Binder edits against a bacterial DUF1491 family protein

The target is a DUF1491 family protein from bacteria.

Target sequence: MRVTTDFWVSALLRRVFSAGGFAAIVKRGATEAGAVFVMSRNRLGETALYGPAPQTSYDSARPDERHFSPLNVGEDTAALEARLEKEKRFDPDIWVVEIEAGQTPVEELISIAKL

Starting minibinder sequence: SQLEKDIANLDFIGQLVRGVNIGDPAYVSSKEILEKVVADGEAALPKIKDPGIKARAAHYLKILQKAAAEEIEKLENQ

Computed backbone of the complex, before any changes:
């Protein structure tokens, strides 16, 4: 049985906290099938935004794993927030999760597509 | 050191956010508990002296306040 987005996000939060980072749900989305966007901040204060990766990047051996692609990678928090506001207005069902990586980098906490 | 205390207060606020976000009954089982959770987060913020850490903590406190209000509304809607 496939996991709901709500369950998947809860598991992510637990995983990040167990790895010594911080995570928070900035905006809840649709419980069953909402898309997930991840804001990250590393130990150097560098920020990034990730959105759902194209379906062709999915690993068929791990069907419940969500894959992410970087969006508008940059140092400008205001631009990141503006992009998220646009996404939230376009699709109110999305989830927004913020991760502050501790010693474990975000690349080990979420699956980022190799493209 | 004061920096260590500042980081501990930031971590404390983060743990409150976590408890509410994951629906831990210790954090979300009643309006009174949610109000205390928010009050505890609000009390921790002024203990932070480093401006950068304080700004991060204030950001998480706003998230906590919003999340708690949503949980209270959920409880009140039966």
């Amino acid at each position: 049985m496939r996991v709901t987005t709500d369950f998947w996000v809860s598991a992510l939060l637990r995983r990040v906290f167990s790895a010594g980072g911080f995570a928070a749900i900035v905006k809840r989305g649709a419980t069953e099938a909402g898309a997930v966007f991840v804001m990250s901040r590393n130990r150097l204060g560098e920020t990034a935004l990730y959105g759902p990766a194209p379906q062709t990047s999915y690993d068929s051996a791990r069907p419940d794993e969500r894959h992410f692609s970087p969006l508008n990678v940059g140092e400008d928090t205001a631009a990141l927030e503006a992009r998220l506001e646009k996404e939230k207005r376009f699709d109110p069902d999305i989830w927004v999760v913020e991760i502050e990586a501790g010693q474990t980098p975000v690349e080990e906490l979420i699956s980022i597509a190799k493209l | 050191s004061q920096l260590e205390k500042d980081i501990a207060n930031l971590d404390f606020i983060g743990q409150l956010v976590r408890g509410v976000n994951i629906g831990d009954p210790a954090y979300v089982s009643s309006k009174e508990i949610l109000e205390k959770v928010v009050a505890d987060g609000e009390a921790a913020l002024p203990k932070i002296k480093d401006p950068g850490i304080k700004a991060r903590a204030a950001h998480y406190l706003k998230i906590l306040q919003k999340a708690a209000a949503e949980e209270i509304e959920k409880l009140e809607n039966q």

Every structure and outcome here is a prediction, and none rests on a measurement.

Variant 1. The binder takes R to W at position 56 and I to V at position 63, both in helix 4. R56 forms a salt bridge with target E100, and I63 rests on target A24. The pair is predicted to be very damaging, so the starting design remains the incumbent. No reliable binding pose emerges, perhaps because a charge pair and a snug nonpolar fit go together.

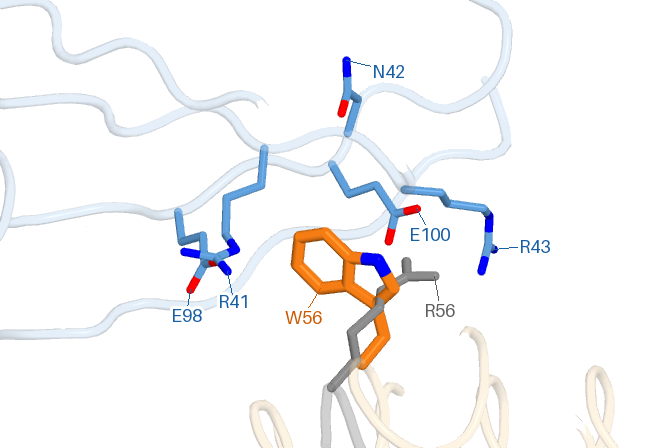
R to W at position 56 near target R41, R43, E98 and E100, with the old side chain gray, the new one orange and target residues blue. The close-ups each come from a single predicted structure, whose polar contacts are dashed; the text follows the consensus of the predictions, so the two can differ.

Variant 2. Helix 1 receives G to E at position 14 and I to L at position 22. G14 grazes target F17 and F22, while I22 lies against target L13 and R14. These edits are predicted to boost binding greatly, and both enter the incumbent. L22 also reaches target S10 and F17, suggesting a better fit to that helix. E14 meets target F22 but sits near the like-charged E100, and binder V17 loses target A24. Neither edit is tested alone.

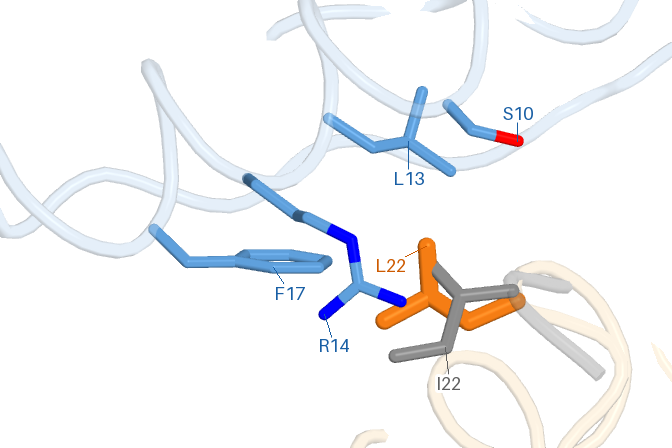
I to L at position 22, with target S10, L13, R14 and F17.

Variant 3. The edits are V to F at position 17 and E to W at position 70. Binder V17 rests on target F22, and E70, in helix 4, only brushes target R28. The combination is expected to hurt badly. With no dependable pose to inspect, crowding by the new rings is only a guess.

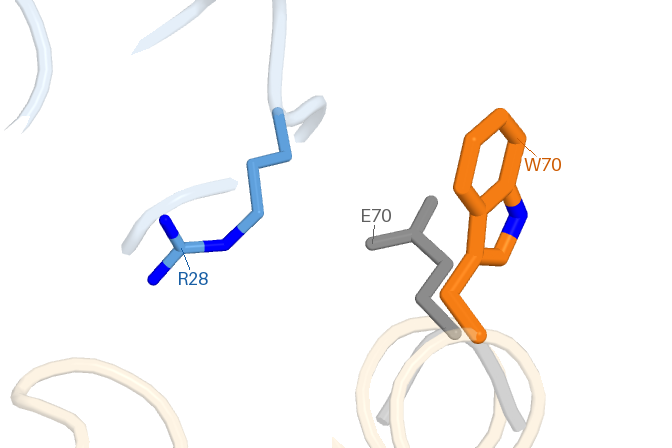
E to W at position 70 near target R28, with the variant laid onto the incumbent's pose.

Variant 4. Y to K at position 60 accompanies I to A at position 63. Y60 lies against target F22 and hydrogen bonds to E100, while I63 covers target A24. This variant is predicted to bind far worse. It cannot be placed with confidence, possibly because both edits strip nonpolar surface from helix 4.

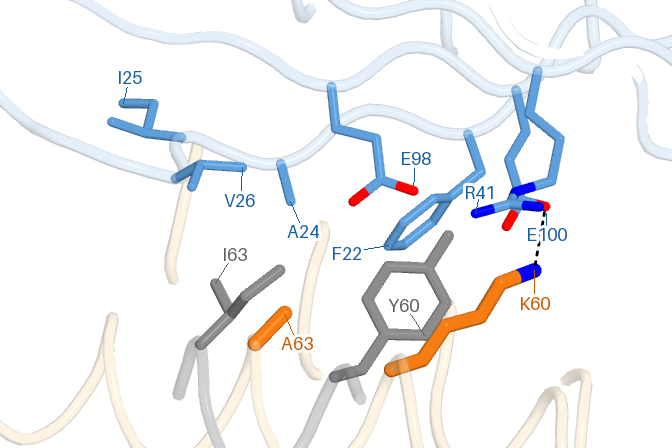
Y to K at position 60 and I to A at position 63, with target F22, A24 and E100.

Variant 5. Here the binder carries R to V at position 18 and I to W at position 63. R18, in helix 1, leans on target F17, and I63 on target A24. A large loss of binding is predicted. The pose is uncertain, but tryptophan may be too bulky to lie against the target's strand.

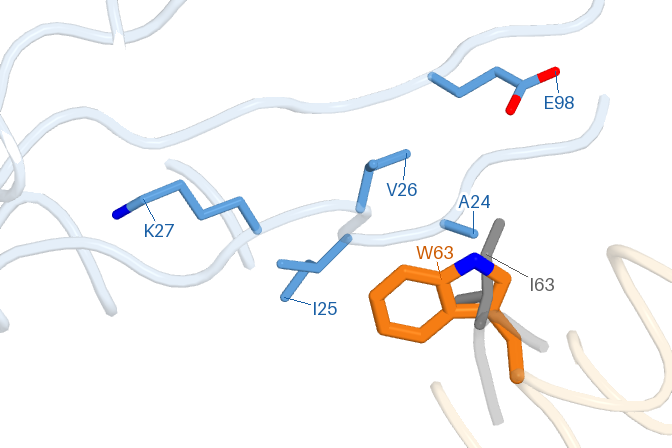
I to W at position 63, with target A24, I25, V26 and E98.

Variant 6. E to A at position 14 comes with L to E at position 22. E14 touches target F22, and L22 spans target S10, L13, R14 and F17. The edits are predicted to diminish binding sharply. A14 keeps the F22 contact, whereas E22 hardly reaches even R14. The likely cost is putting a charged group on a largely nonpolar patch, with no salt bridge in return.

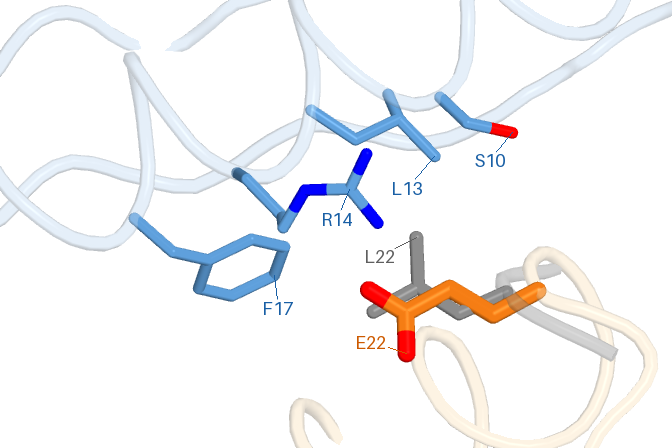
L to E at position 22, with target S10, L13, R14 and F17.

Variant 7. Two neighbors change: V to T at position 17 and R to V at position 18. The old residues contact target F22 and F17, respectively. This is expected to hurt considerably. V18 touches both target rings, but T17 merely skims target A24. Threonine is about valine's size, so its polar hydroxyl may be what fits poorly here.

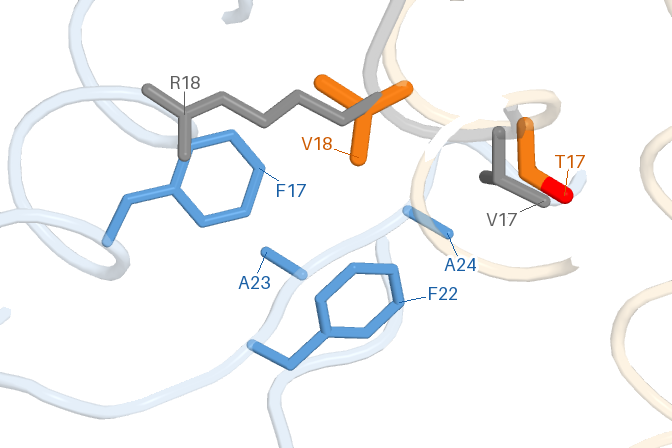
V to T at position 17 and R to V at position 18, with target F17, F22 and A24.

Variant 8. The edits are L to F at position 22 and K to V at position 66. L22 sits on the target's helix, and K66, in helix 4, hydrogen bonds to the backbone of target V26. Much worse binding is predicted. The new phenylalanine keeps target L13, R14 and F17 but loses S10, and V66 scarcely touches V26. Valine's side chain cannot hydrogen bond, which plausibly contributes.

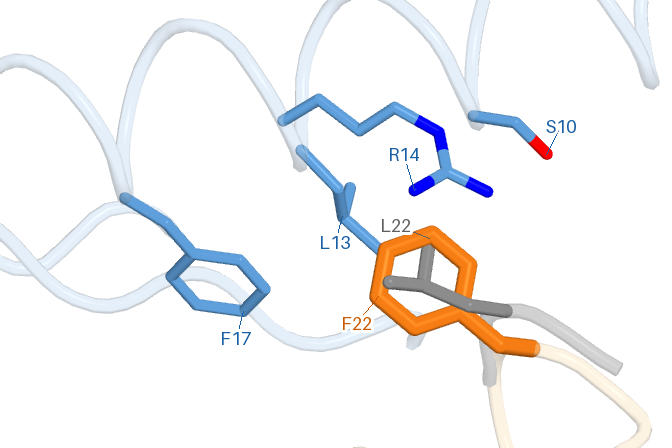
L to F at position 22, with target S10, L13, R14 and F17.

Variant 9. R to Q at position 18 is paired with H to R at position 59. R18 contacts target F17, while H59, in helix 4, rests against target E98 and hydrogen bonds to it. The pair is predicted to be damaging. Q18 retains F17, and R59 forms salt bridges with target E98 and E100. However, R59 lies near target R41, and binder K74 approaches target R28, so repulsion may offset those gains.

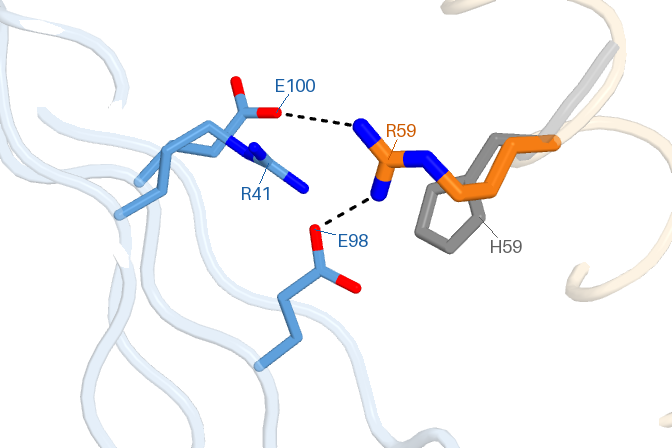
H to R at position 59, with target R41, E98 and E100.

Variant 10. The binder takes V to Y at position 17 and I to W at position 63, replacing residues that touch target F22 and A24, respectively. The edits are expected to hurt severely. No trustworthy pose results, as with the earlier aromatic residues at these positions, which suggests limited room.

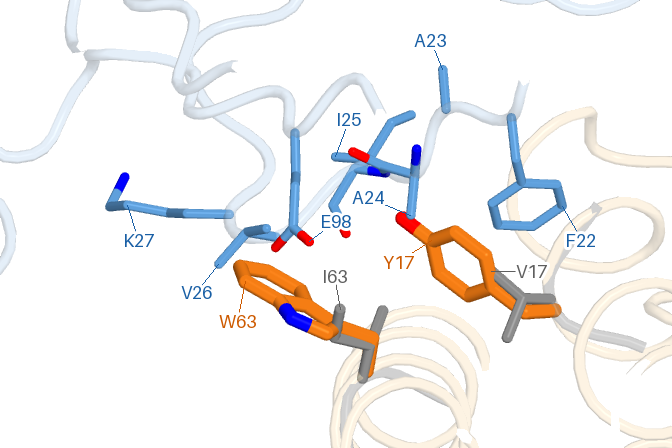
V to Y at position 17 and I to W at position 63, laid onto the incumbent's pose near target F22, A24 and V26.

Variant 11. R to I at position 18 joins K to M at position 66. R18 lies on target F17, and K66 bonds to the backbone of target V26. The variant is predicted to bind worse. I18 reaches target F17 and F22, but binder L22 loses F17 and M66 finds no lasting partner. The missing hydrogen bond is again a plausible cost.

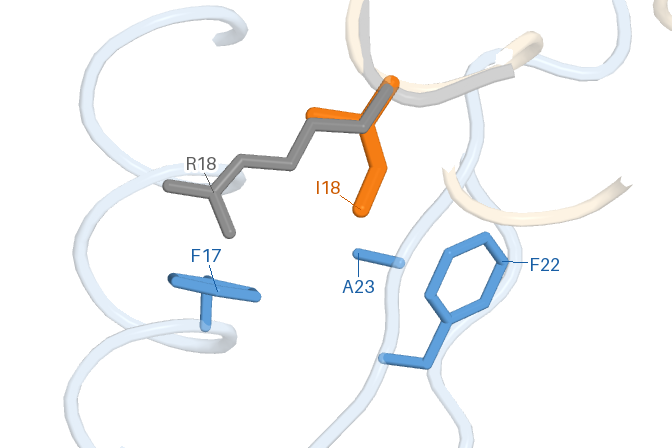
R to I at position 18, with target F17, F22 and A23.

Variant 12. The edits are R to F at position 18 and L to Q at position 22. Both old residues touch target F17, and L22 also covers S10, L13 and R14. The pair is predicted to be tolerated, with little change, and the incumbent stays. F18 settles on target L13 and R14, while Q22 lies against target S10 and R14 and hydrogen bonds to both. The ring may take over some of leucine's nonpolar role while glutamine adds polar contacts.

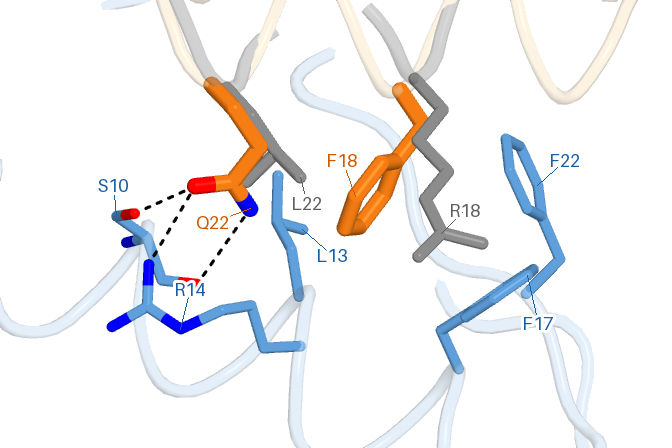
R to F at position 18 and L to Q at position 22, with target S10, L13, R14 and F17.

Variant 13. E to G at position 14 comes with Y to R at position 60. Both old residues touch target F22; E14 sits near target E100, and Y60 hydrogen bonds to it. The edits are predicted to be advantageous, and this variant becomes the incumbent. R60 keeps F22 and forms a salt bridge with E100, while G14 makes little contact. Binder V17 regains target A24, though L22 loses target F17. Removing a negative charge near E100 and adding a positive one probably suits that site, but the two effects cannot be separated.

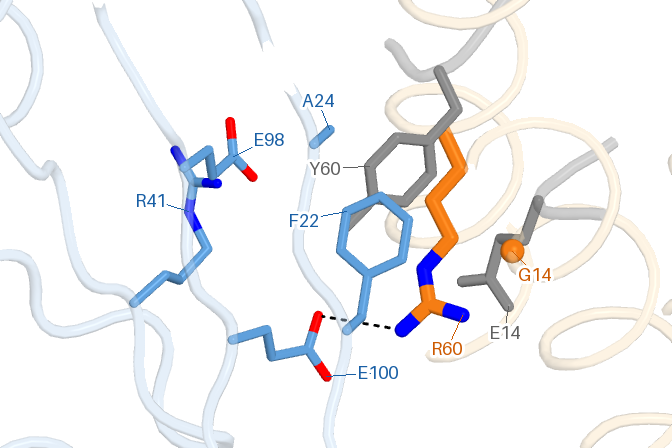
E to G at position 14 and Y to R at position 60, with target F22, A24 and E100.

Variant 14. R to E at position 18 accompanies H to Y at position 59. R18 rests on target F17 near the like-charged R14, and H59 now hydrogen bonds to target R41 and E98. The pair is predicted to diminish binding. E18 keeps F17 without forming a salt bridge to R14, and Y59 keeps only E98. Losing the bond to R41 may matter.

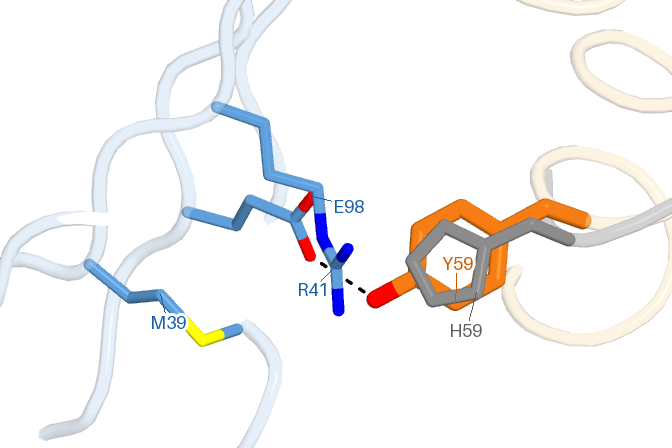
H to Y at position 59, with target M39, R41 and E98.

Variant 15. The edits are N to W at position 21 and H to K at position 59. N21, in helix 1, touches target L13 and I25, hydrogen bonds to the I25 backbone, and bonds through its own backbone to target R28. H59 links target R41 and E98. Far worse binding is predicted. The binder shifts, with W21 on target S10, L13, R14 and F17, and K59 in a salt bridge with E98. The lost hydrogen bonds probably help hold the incumbent in register.

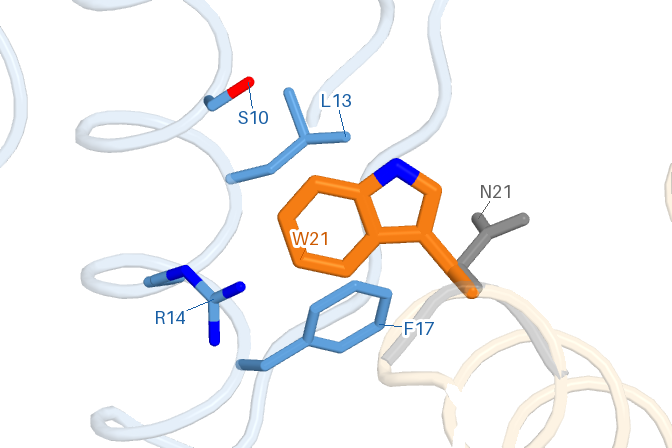
N to W at position 21 near target S10, L13, R14 and F17, with the incumbent laid onto the variant's pose.

Variant 16. Helix 1 takes R to V at position 18 and L to A at position 22. R18 contacts target F17, and L22 covers target S10, L13 and R14. This is expected to hurt greatly. V18 holds F17, but A22 makes no persistent contact, binder N21 loses target L13, and binder K66 loses its bond to target V26. Alanine seems too short to support this end of the interface.

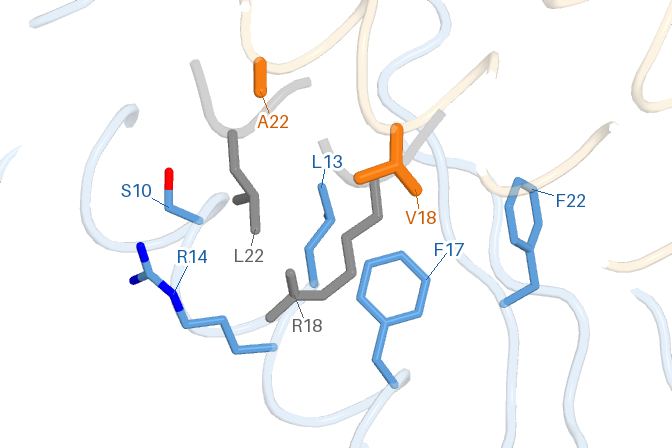
R to V at position 18 and L to A at position 22, with target S10, L13, R14 and F17.

Variant 17. G to V at position 14 is combined with R to Y at position 18. G14 lightly touches target F17 and F22, and R18 leans on F17. The combination is predicted to be highly damaging. V14 meets target F22, while Y18 contacts target L13 and F17 and hydrogen bonds to the A23 backbone. Elsewhere, binder E71 gains a salt bridge to target R28, but binder R56 and V17 lose target E100 and A24, respectively. The new side chains may disturb how both helices sit.

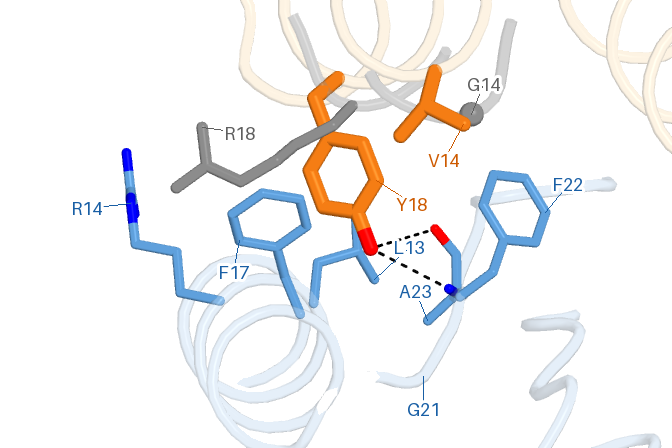
G to V at position 14 and R to Y at position 18, with target L13, F17, F22 and A23.

The best design overall is variant 13, which is predicted to bind far better than the start. It carries I to L at position 22 and Y to R at position 60, with position 14 back at glycine.

Final sequence: SQLEKDIANLDFIGQLVRGVNLGDPAYVSSKEILEKVVADGEAALPKIKDPGIKARAAHRLKILQKAAAEEIEKLENQ

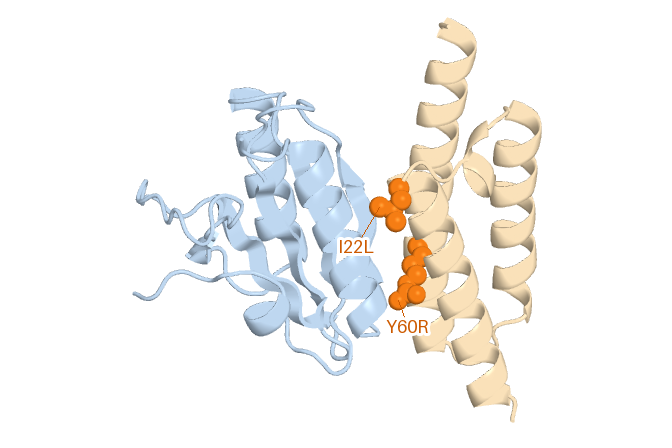
The whole final complex, with the target pale blue, the binder pale orange and the side chains that differ from the start as orange spheres.

The predictions favor a binder that grips this target with helices 1 and 4, though paired edits make each position's preference an inference. On helix 1, they favor compact, nonpolar V17 against target F22 and A24, N21 bonding to the target's I25 backbone, and L22 on target S10, L13 and R14. Binder R18 covers target F17, although F18 together with Q22 is a tolerated alternative in an earlier incumbent.

On helix 4, they favor positive R56 and R60 beside target E100, H59 linking target R41 and E98, medium-sized nonpolar I63 over target F22, A24 and V26, and K66 donating a hydrogen bond to the V26 backbone. They disfavor designs with aromatic residues at binder positions 17 or 63, threonine at 17, smaller residues at 63, tryptophan at 21, alanine, glutamate or phenylalanine at 22, or nonpolar residues at 66.